The target is a cupin type-2 domain-containing protein.

Target sequence: MDIRRLEHENLTRAYGLDMKLLYPWDGMTAPFRGAWCVLRPGDASVAHAHHEHEIFIGMSGRAAVVAGGRRHEFAAGDIVFLRPGIEHHLFNDPRHGEDFAYYAIWWDQAMSAEFVAHETGEAGPA

Starting binder sequence: DDDDEDDDEKLIEALKIILKLARNNPKEAKKYLEKVLKDGKYSKRVLKFIQYIAKEIIEFFENQ

Every structure and every effect on binding described here is a computer prediction, not a measurement.

## Round 1: positions 44 and 60

How does the starting binder, the first template, fare with arginine in place of Lys44 and isoleucine in place of Phe60?

The pair is predicted to be damaging and is dropped. Position 44 only grazes the target with either side chain. Phe60 rests against the target's Trp36 and Met59, whereas isoleucine keeps Met59 and trades Trp36 for Tyr103. Losing the contact between aromatic rings is a plausible cause, though the two mutations are not separated here.

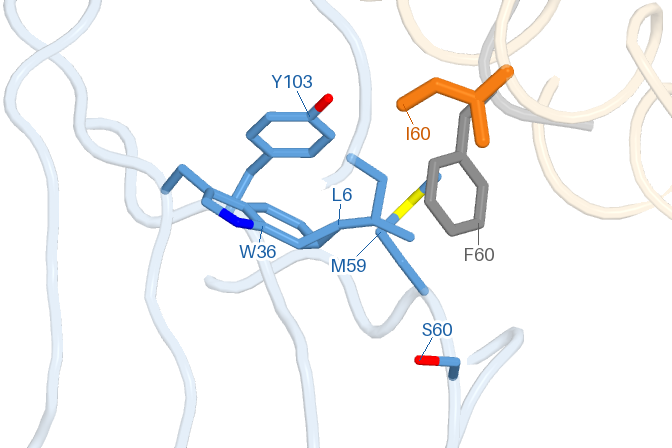
Isoleucine (orange) in place of Phe60 (gray), with target residues including Trp36, Met59 and Tyr103 in blue. Only one of the repeated predictions is pictured each time, with dashes for its possible hydrogen bonds; the discussion ignores those that don't recur across predictions.

## Round 2: position 8

What does asparagine in place of Asp8 do in the binder's first helix?

It brings a large predicted gain, and this design becomes the template. Aspartate lies against the target's Trp107, while asparagine lies against Phe81; elsewhere, binder Glu56 picks up target Tyr23. The two side chains are nearly the same size, so the likely benefit is removing a charge that is costly to shield from water among aromatic rings.

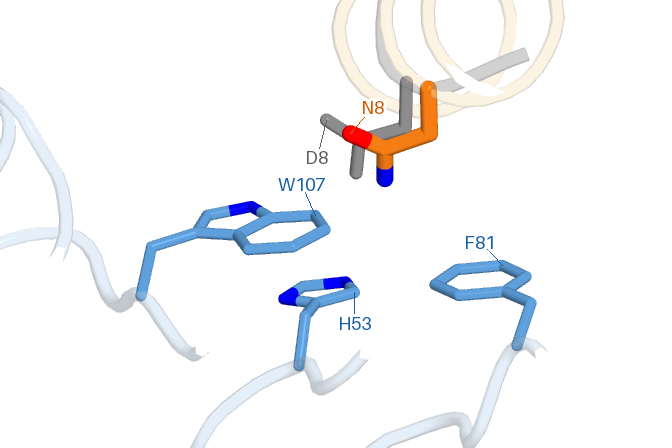
Asparagine in place of Asp8, with target His53, Phe81 and Trp107.

## Round 3: position 60

What follows from valine in place of the binder's Phe60?

The result is a predicted loss, so phenylalanine stays. In this template its ring reaches target Leu6, Trp36 and Met59, of which valine retains only Met59. A new hydrogen bond from binder Asn8 to target Trp107 does not compensate. A short, branched side chain seems unable to span this hydrophobic patch.

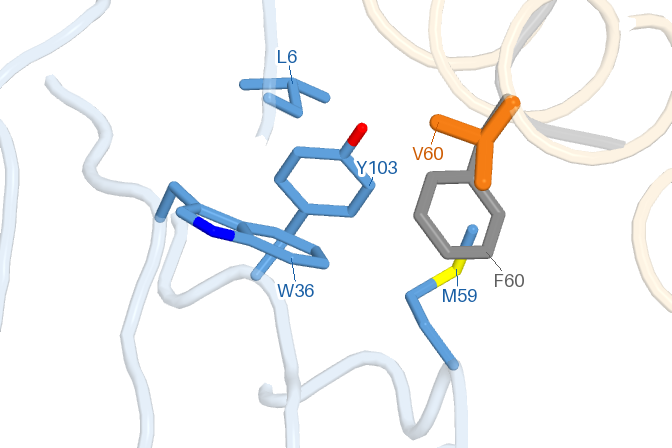
Valine in place of Phe60, with target Leu6, Trp36 and Met59.

## Round 4: positions 8, 11 and 16

Suppose the binder takes leucine in place of Asn8, tyrosine in place of Leu11 and methionine in place of Lys16. What happens?

A large predicted loss rules the set out. In the template, Asn8 meets target Phe81, Leu11 brushes Trp107 and Lys16 lies on Ile79. The mutant cannot be placed reliably on the target, so there are no new contacts to show which mutation is responsible.

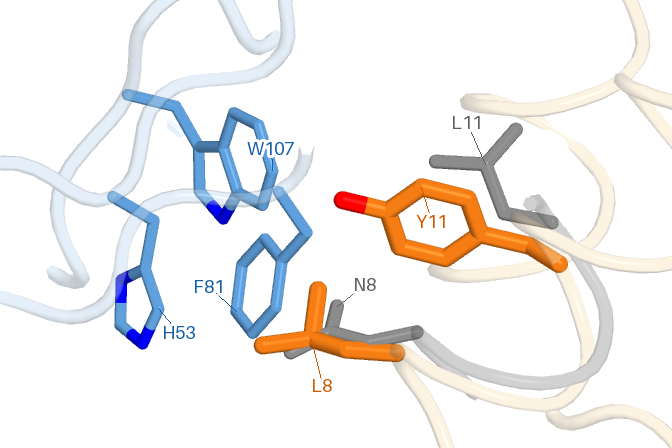
Leucine in place of Asn8 and tyrosine in place of Leu11, with target His53, Phe81 and Trp107.

## Round 5: positions 23, 49 and 53

How does the binder respond to serine in place of Arg23 and tryptophan in place of both Phe49 and Ile53?

This is predicted to be severely damaging, and the template stands. Arg23 normally touches target Ala76 and Gly77, Phe49 nestles among Pro31, Phe32, Ile105 and Trp107, and Ile53 meets Ile105. Two tryptophans a helical turn apart may overfill that space, but the mutant's modelled position is too uncertain to tell.

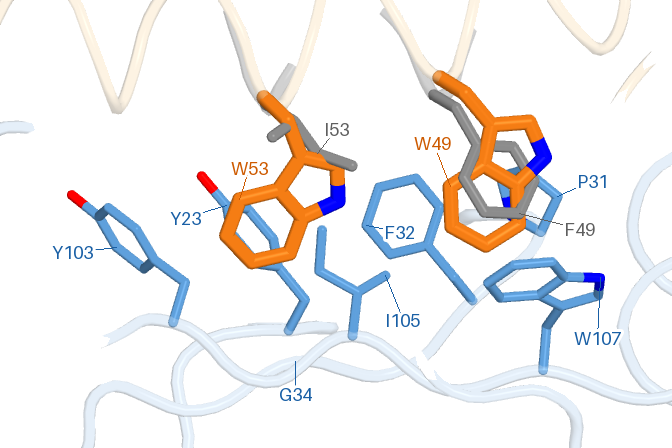
Tryptophan in place of Phe49 and Ile53, with target Pro31, Phe32, Ile105 and Trp107.

## Round 6: position 53

What about methionine in place of the binder's Ile53, on its own?

It is predicted to be tolerated, with no clear change, and is not adopted. Isoleucine contacts target Ile105; the longer, flexible methionine adds Tyr23, Phe32 and Tyr103. The wider reach earns nothing, perhaps because holding a flexible chain still offsets the extra contact.

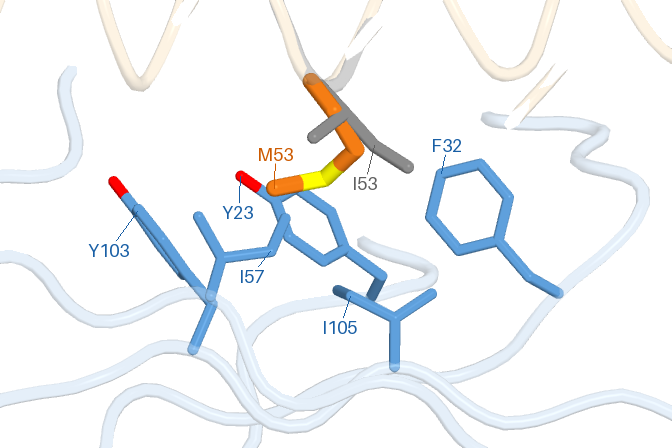
Methionine in place of Ile53, with target Tyr23, Phe32, Tyr103 and Ile105.

## Round 7: positions 23, 52 and 61

What comes of giving the binder methionine in place of Arg23, leucine in place of Tyr52 and arginine in place of Phe61?

The prediction hardly moves, and the template is retained. Methionine covers target Ala76 and Gly77 as arginine does. Leucine keeps the tyrosine's contacts with target Met28 and Phe32, exchanging Trp25 for Tyr23, while position 61 lets go of target Met59. Each mutation could be neutral, or their effects could cancel.

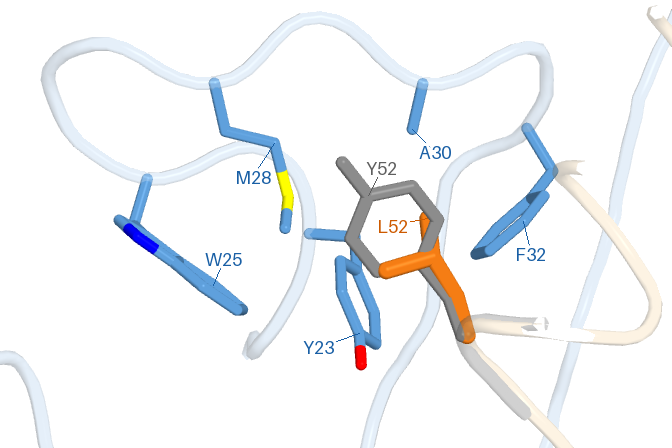
Leucine in place of Tyr52, with target Tyr23, Trp25, Met28 and Phe32.

## Round 8: positions 16 and 23

How does the binder do with aspartate in place of Lys16 and methionine in place of Arg23?

Together they are predicted to be advantageous, and both enter the template. The short aspartate largely withdraws from target Ile79, methionine stays on Ala76 and Gly77, and binder Lys20 gains a hydrogen bond to the backbone of target Gly77. Asp16 may help orient Lys20, one turn away, but neither mutation is tested alone.

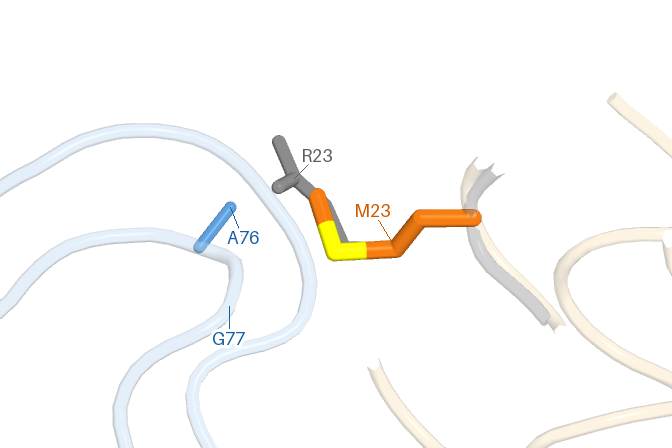
Methionine in place of Arg23, with target Ala76 and Gly77.

## Round 9: position 45

What is the effect of phenylalanine in place of Arg45, in the binder's third helix?

The mutation gives a predicted loss and is discarded. Both side chains meet target Pro31 and Ser112, but the ring contacts Trp107 instead of Phe115. Farther along the helix, binder Glu56 loses its salt bridge to target Arg4, which suggests that the rigid ring alters how the helix sits.

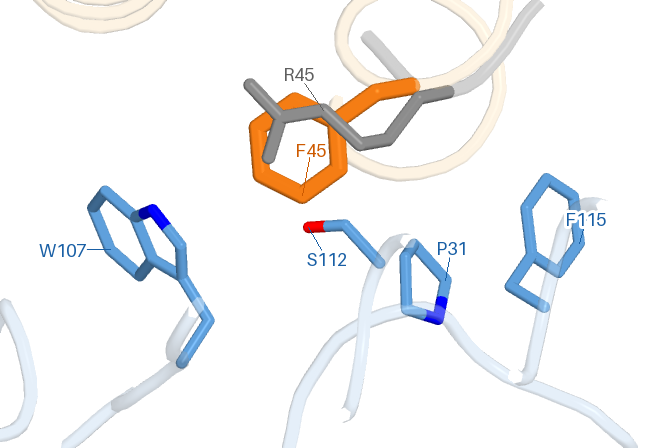
Phenylalanine in place of Arg45, with target Pro31, Trp107, Ser112 and Phe115.

## Round 10: positions 8 and 23

What if the binder regains two starting residues, aspartate in place of Asn8 and arginine in place of Met23?

The reversal is predicted to be damaging, so Asn8 and Met23 remain. Position 23 keeps the same partners. Aspartate lies on target Trp107, as asparagine does in this template, and even adds a hydrogen bond to it. Read alongside round 2, this suggests that the charge costs more than the bond repays, although arginine may contribute.

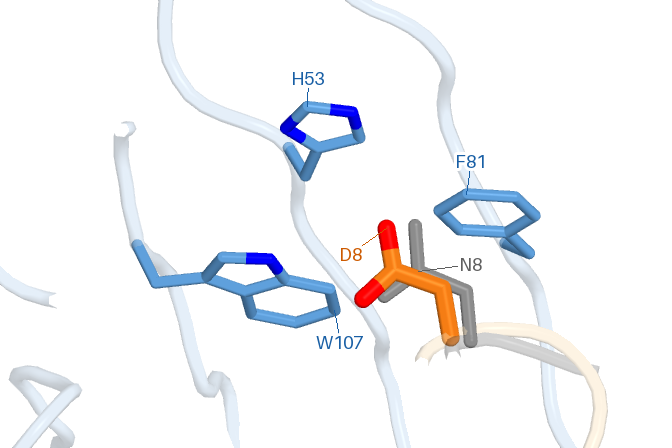
Aspartate in place of Asn8, with target His53, Phe81 and Trp107.

## Round 11: positions 48, 52 and 57

Consider phenylalanine in place of Lys48, aspartate in place of Tyr52 and tryptophan in place of Ile57. How does the binder fare?

It suffers a large predicted loss, and none is kept. Phe48 extends the lysine's contacts with target Pro31 and Phe115 to Met28, Ala30 and Phe32. Asp52 only skims target Tyr23 and Met28, which tyrosine covers. Position 57 still meets the target's Ile57 and Met59, but the salt bridge to target Arg4 disappears. A charge beside nonpolar residues or the tryptophan's bulk could be to blame.

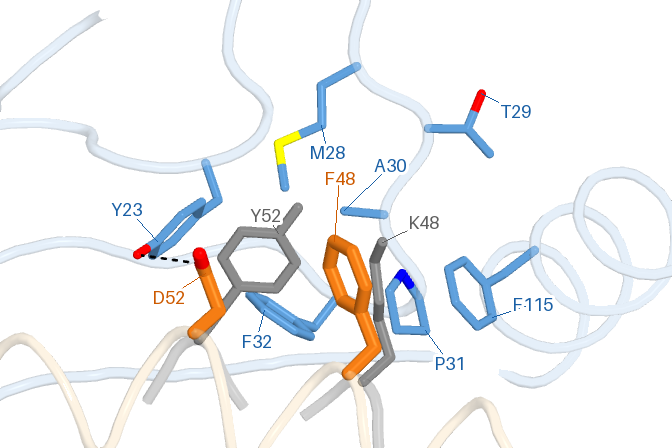
Phenylalanine in place of Lys48 and aspartate in place of Tyr52, with target Met28, Pro31, Phe32 and Phe115.

## Round 12: positions 45, 52 and 61

Where do leucine in place of Arg45, leucine in place of Tyr52 and tyrosine in place of Phe61 leave the binder?

They yield a predicted gain and are all carried forward. Leu45 holds target Pro31 and Ser112 while releasing Phe115, and position 52 shifts from target Tyr23 and Met28 to Ala30 and Phe32. Tyr61 preserves the ring's contact with target Met59 and adds a hydrogen bond to its backbone. That bond and the leucines' fit against a nonpolar loop are both reasonable explanations, but the credit cannot be divided.

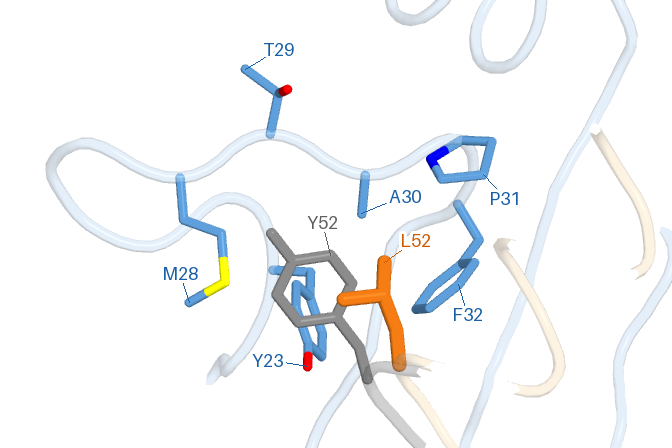
Leucine in place of Tyr52, with target Tyr23, Met28, Ala30 and Phe32.

## Round 13: positions 5, 15 and 19

What happens when the binder's first helix carries arginine in place of Glu5, valine in place of Leu15 and phenylalanine in place of Leu19?

The trio is predicted to be highly damaging and is set aside. Reversing the charge at position 5 removes a salt bridge with target Arg83. Valine, like leucine, only grazes target Ile57 and Ile79. Phe19 adds target Met59 and Asp78 to the leucine's Ile57, Gly77 and Ile79. Either the broken bridge or crowding by the ring might account for the loss.

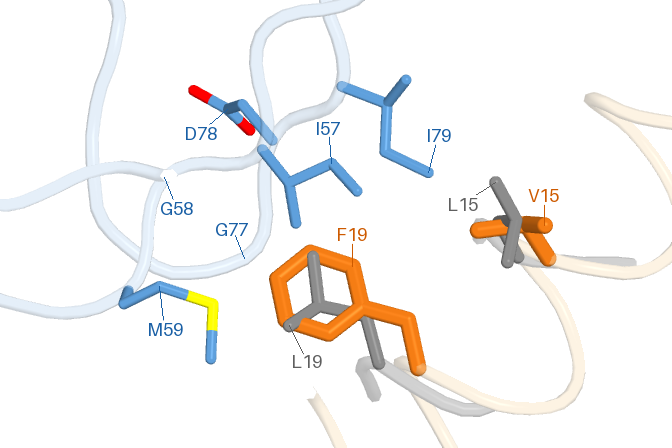
Phenylalanine in place of Leu19 and valine in place of Leu15, with target Ile57, Met59, Gly77 and Ile79.

## Round 14: positions 12 and 49

How do methionine in place of Ile12 and asparagine in place of Phe49 affect the binder?

The predicted loss is large, leaving the template unchanged. Methionine retains target Ile55 and Phe81 and adds Ile79. Asparagine stays by target Pro31 and Phe32 but loses Trp107, and the salt bridge to target Arg4 goes too. A small polar residue in an aromatic pocket is the likelier culprit, though it is not isolated.

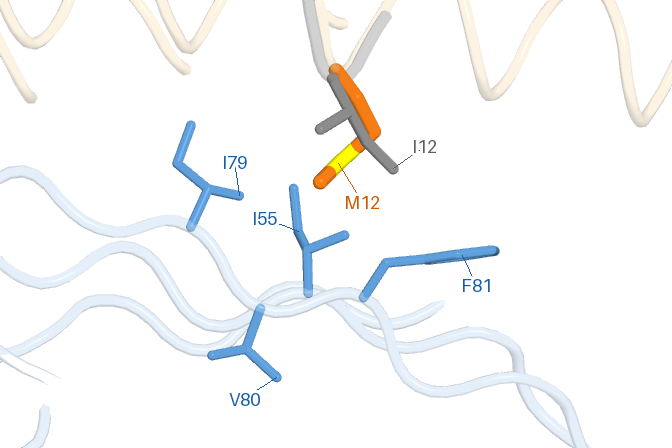
Methionine in place of Ile12, with target Ile55, Ile79 and Phe81.

## Round 15: positions 15 and 60

What results from threonine in place of the binder's Leu15 and leucine in place of its Phe60?

These mutations are predicted to be damaging and are left behind. Threonine sits more closely on target Ile57 and Ile79, while Leu60 keeps target Met59 but loses Trp36. Isoleucine and valine at position 60 lose that same contact, which points to a need for a ring there.

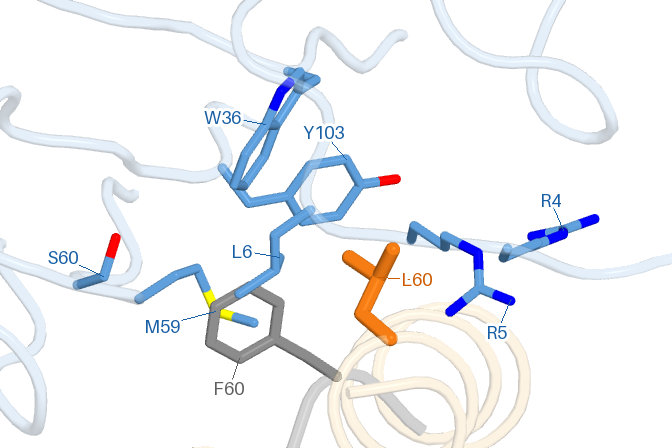
Leucine in place of Phe60, with target Leu6, Trp36 and Met59.

## Round 16: position 19

What does phenylalanine in place of the binder's Leu19 do by itself?

It causes a large predicted loss, so leucine stays. The ring again reaches beyond target Ile57, Gly77 and Ile79 to Met59 and Asp78, while a backbone hydrogen bond between binder Glu56 and target Tyr103 is lost. The added contacts probably reflect crowding in a leucine-sized space. This mutation alone could explain round 13, leaving the importance of binder Glu5 unsettled.

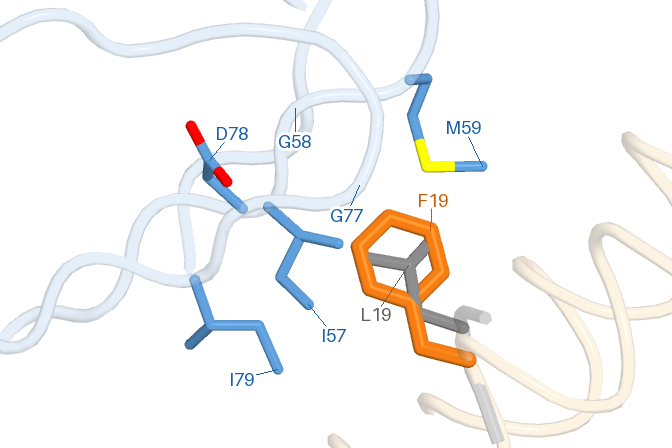
Phenylalanine in place of Leu19, with target Ile57, Met59, Gly77, Asp78 and Ile79.

## Round 17: position 4

How does glutamate in place of Asp4, near the binder's amino terminus, turn out?

It is predicted to be neutral and is not taken up. Aspartate has no lasting contact with the target, and the longer glutamate just brushes target His53. Keeping the same charge at the fringe of the interface presumably changes little.

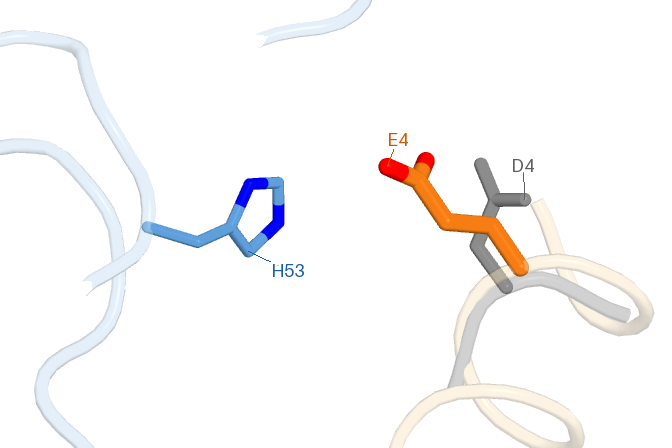
Glutamate in place of Asp4, with target His53.

## Round 18: positions 49 and 56

What if the binder has tyrosine in place of Phe49 and leucine in place of Glu56?

The pair is predicted to be tolerated without benefit, and the template holds. Tyrosine keeps target Pro31, Phe32 and Trp107, adding hydrogen bonds to Ser112 and the Pro31 backbone. Leucine gives up the salt bridge to target Arg4 and the hydrogen bond to Tyr23, but lies against Leu22, Tyr23 and Tyr103 and preserves the backbone bond with Tyr103. The new interactions may balance those lost.

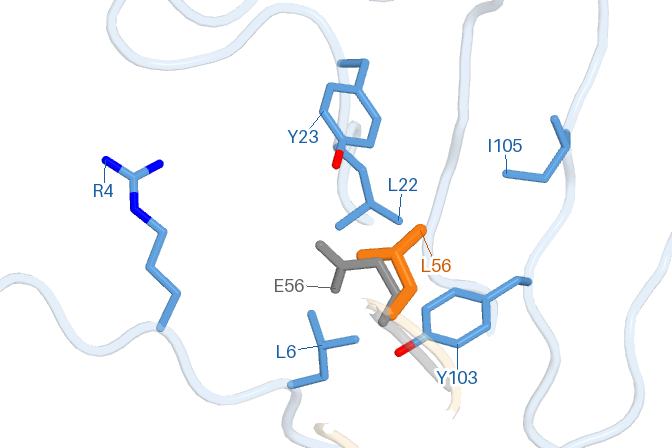
Leucine in place of Glu56, with target Arg4, Leu22, Tyr23 and Tyr103.

## Round 19: positions 49, 56 and 60

How does the binder fare with methionine in place of Phe49, glutamine in place of Glu56 and tyrosine in place of Phe60?

There is no clear predicted gain or loss, and the mutations are not adopted. Methionine meets the phenylalanine's partners, target Pro31, Phe32 and Trp107. Glutamine still hydrogen-bonds to target Tyr23 and touches Tyr103, but loses the salt bridge and the backbone bond. Tyr60 retains target Trp36 and Met59, adding Leu6 and a hydrogen bond to Ser60. Preserved hydrophobic coverage seems the simplest explanation.

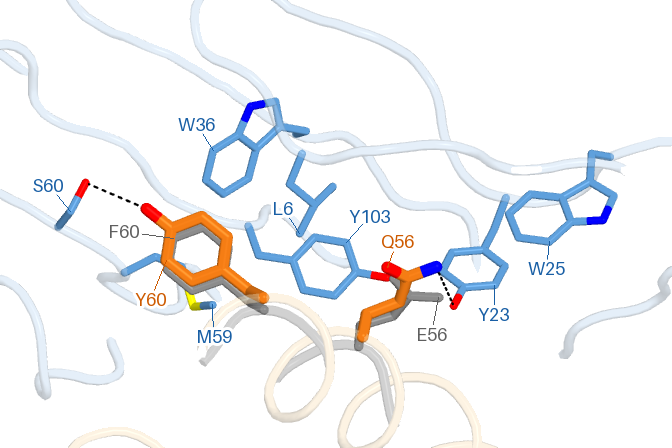
Glutamine in place of Glu56 and tyrosine in place of Phe60, with target Tyr23, Trp36, Met59, Ser60 and Tyr103.

## What the predictions favor

The best design is the template from round 12: DDDDEDDNEKLIEALDIILKLAMNNPKEAKKYLEKVLKDGKYSKLVLKFIQLIAKEIIEFYENQ

It carries Asn8, Asp16, Met23, Leu45, Leu52 and Tyr61, shows a large predicted gain over the start, and has a confidently modelled interface.

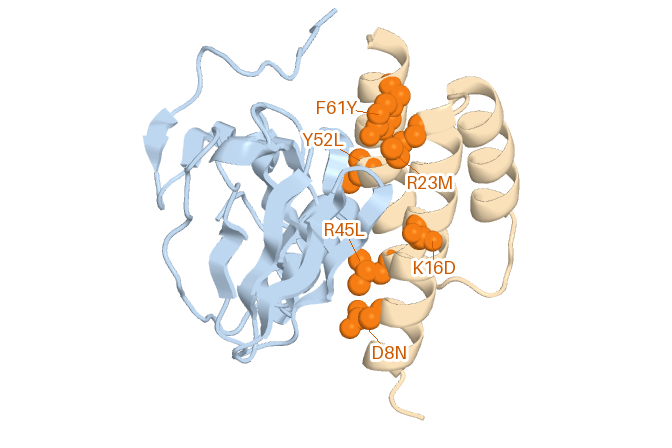
The final complex, with the target pale blue, the binder pale orange and side chains that differ from the start as orange spheres.

The predictions favor two helices presenting a mostly hydrophobic face of well-sized side chains. On the binder's first helix, that means neutral Asn8 near target Phe81 and Trp107, Ile12 on target Ile55 and Phe81, and Leu19 against target Ile57, Gly77 and Ile79. Binder Asp16 and Met23 are favored as a pair, with Lys20 bonding to the target's backbone.

On the third helix, position 49 suits a sizeable hydrophobic side chain reaching target Trp107, and position 60 an aromatic ring reaching target Trp36. Position 53 accepts isoleucine or methionine, and leucines at 45 and 52 are favored together with Tyr61. Position 56 appears more permissive, since leucine and glutamine are tolerated in combinations.

The predictions argue against aspartate at binder position 8, phenylalanine at 19 or 45 and smaller aliphatic residues at 60. Less certainly, they disfavor small polar residues at 49 or 52 and tryptophans along the third helix. Extra contacts alone are a poor guide to predicted binding on this surface.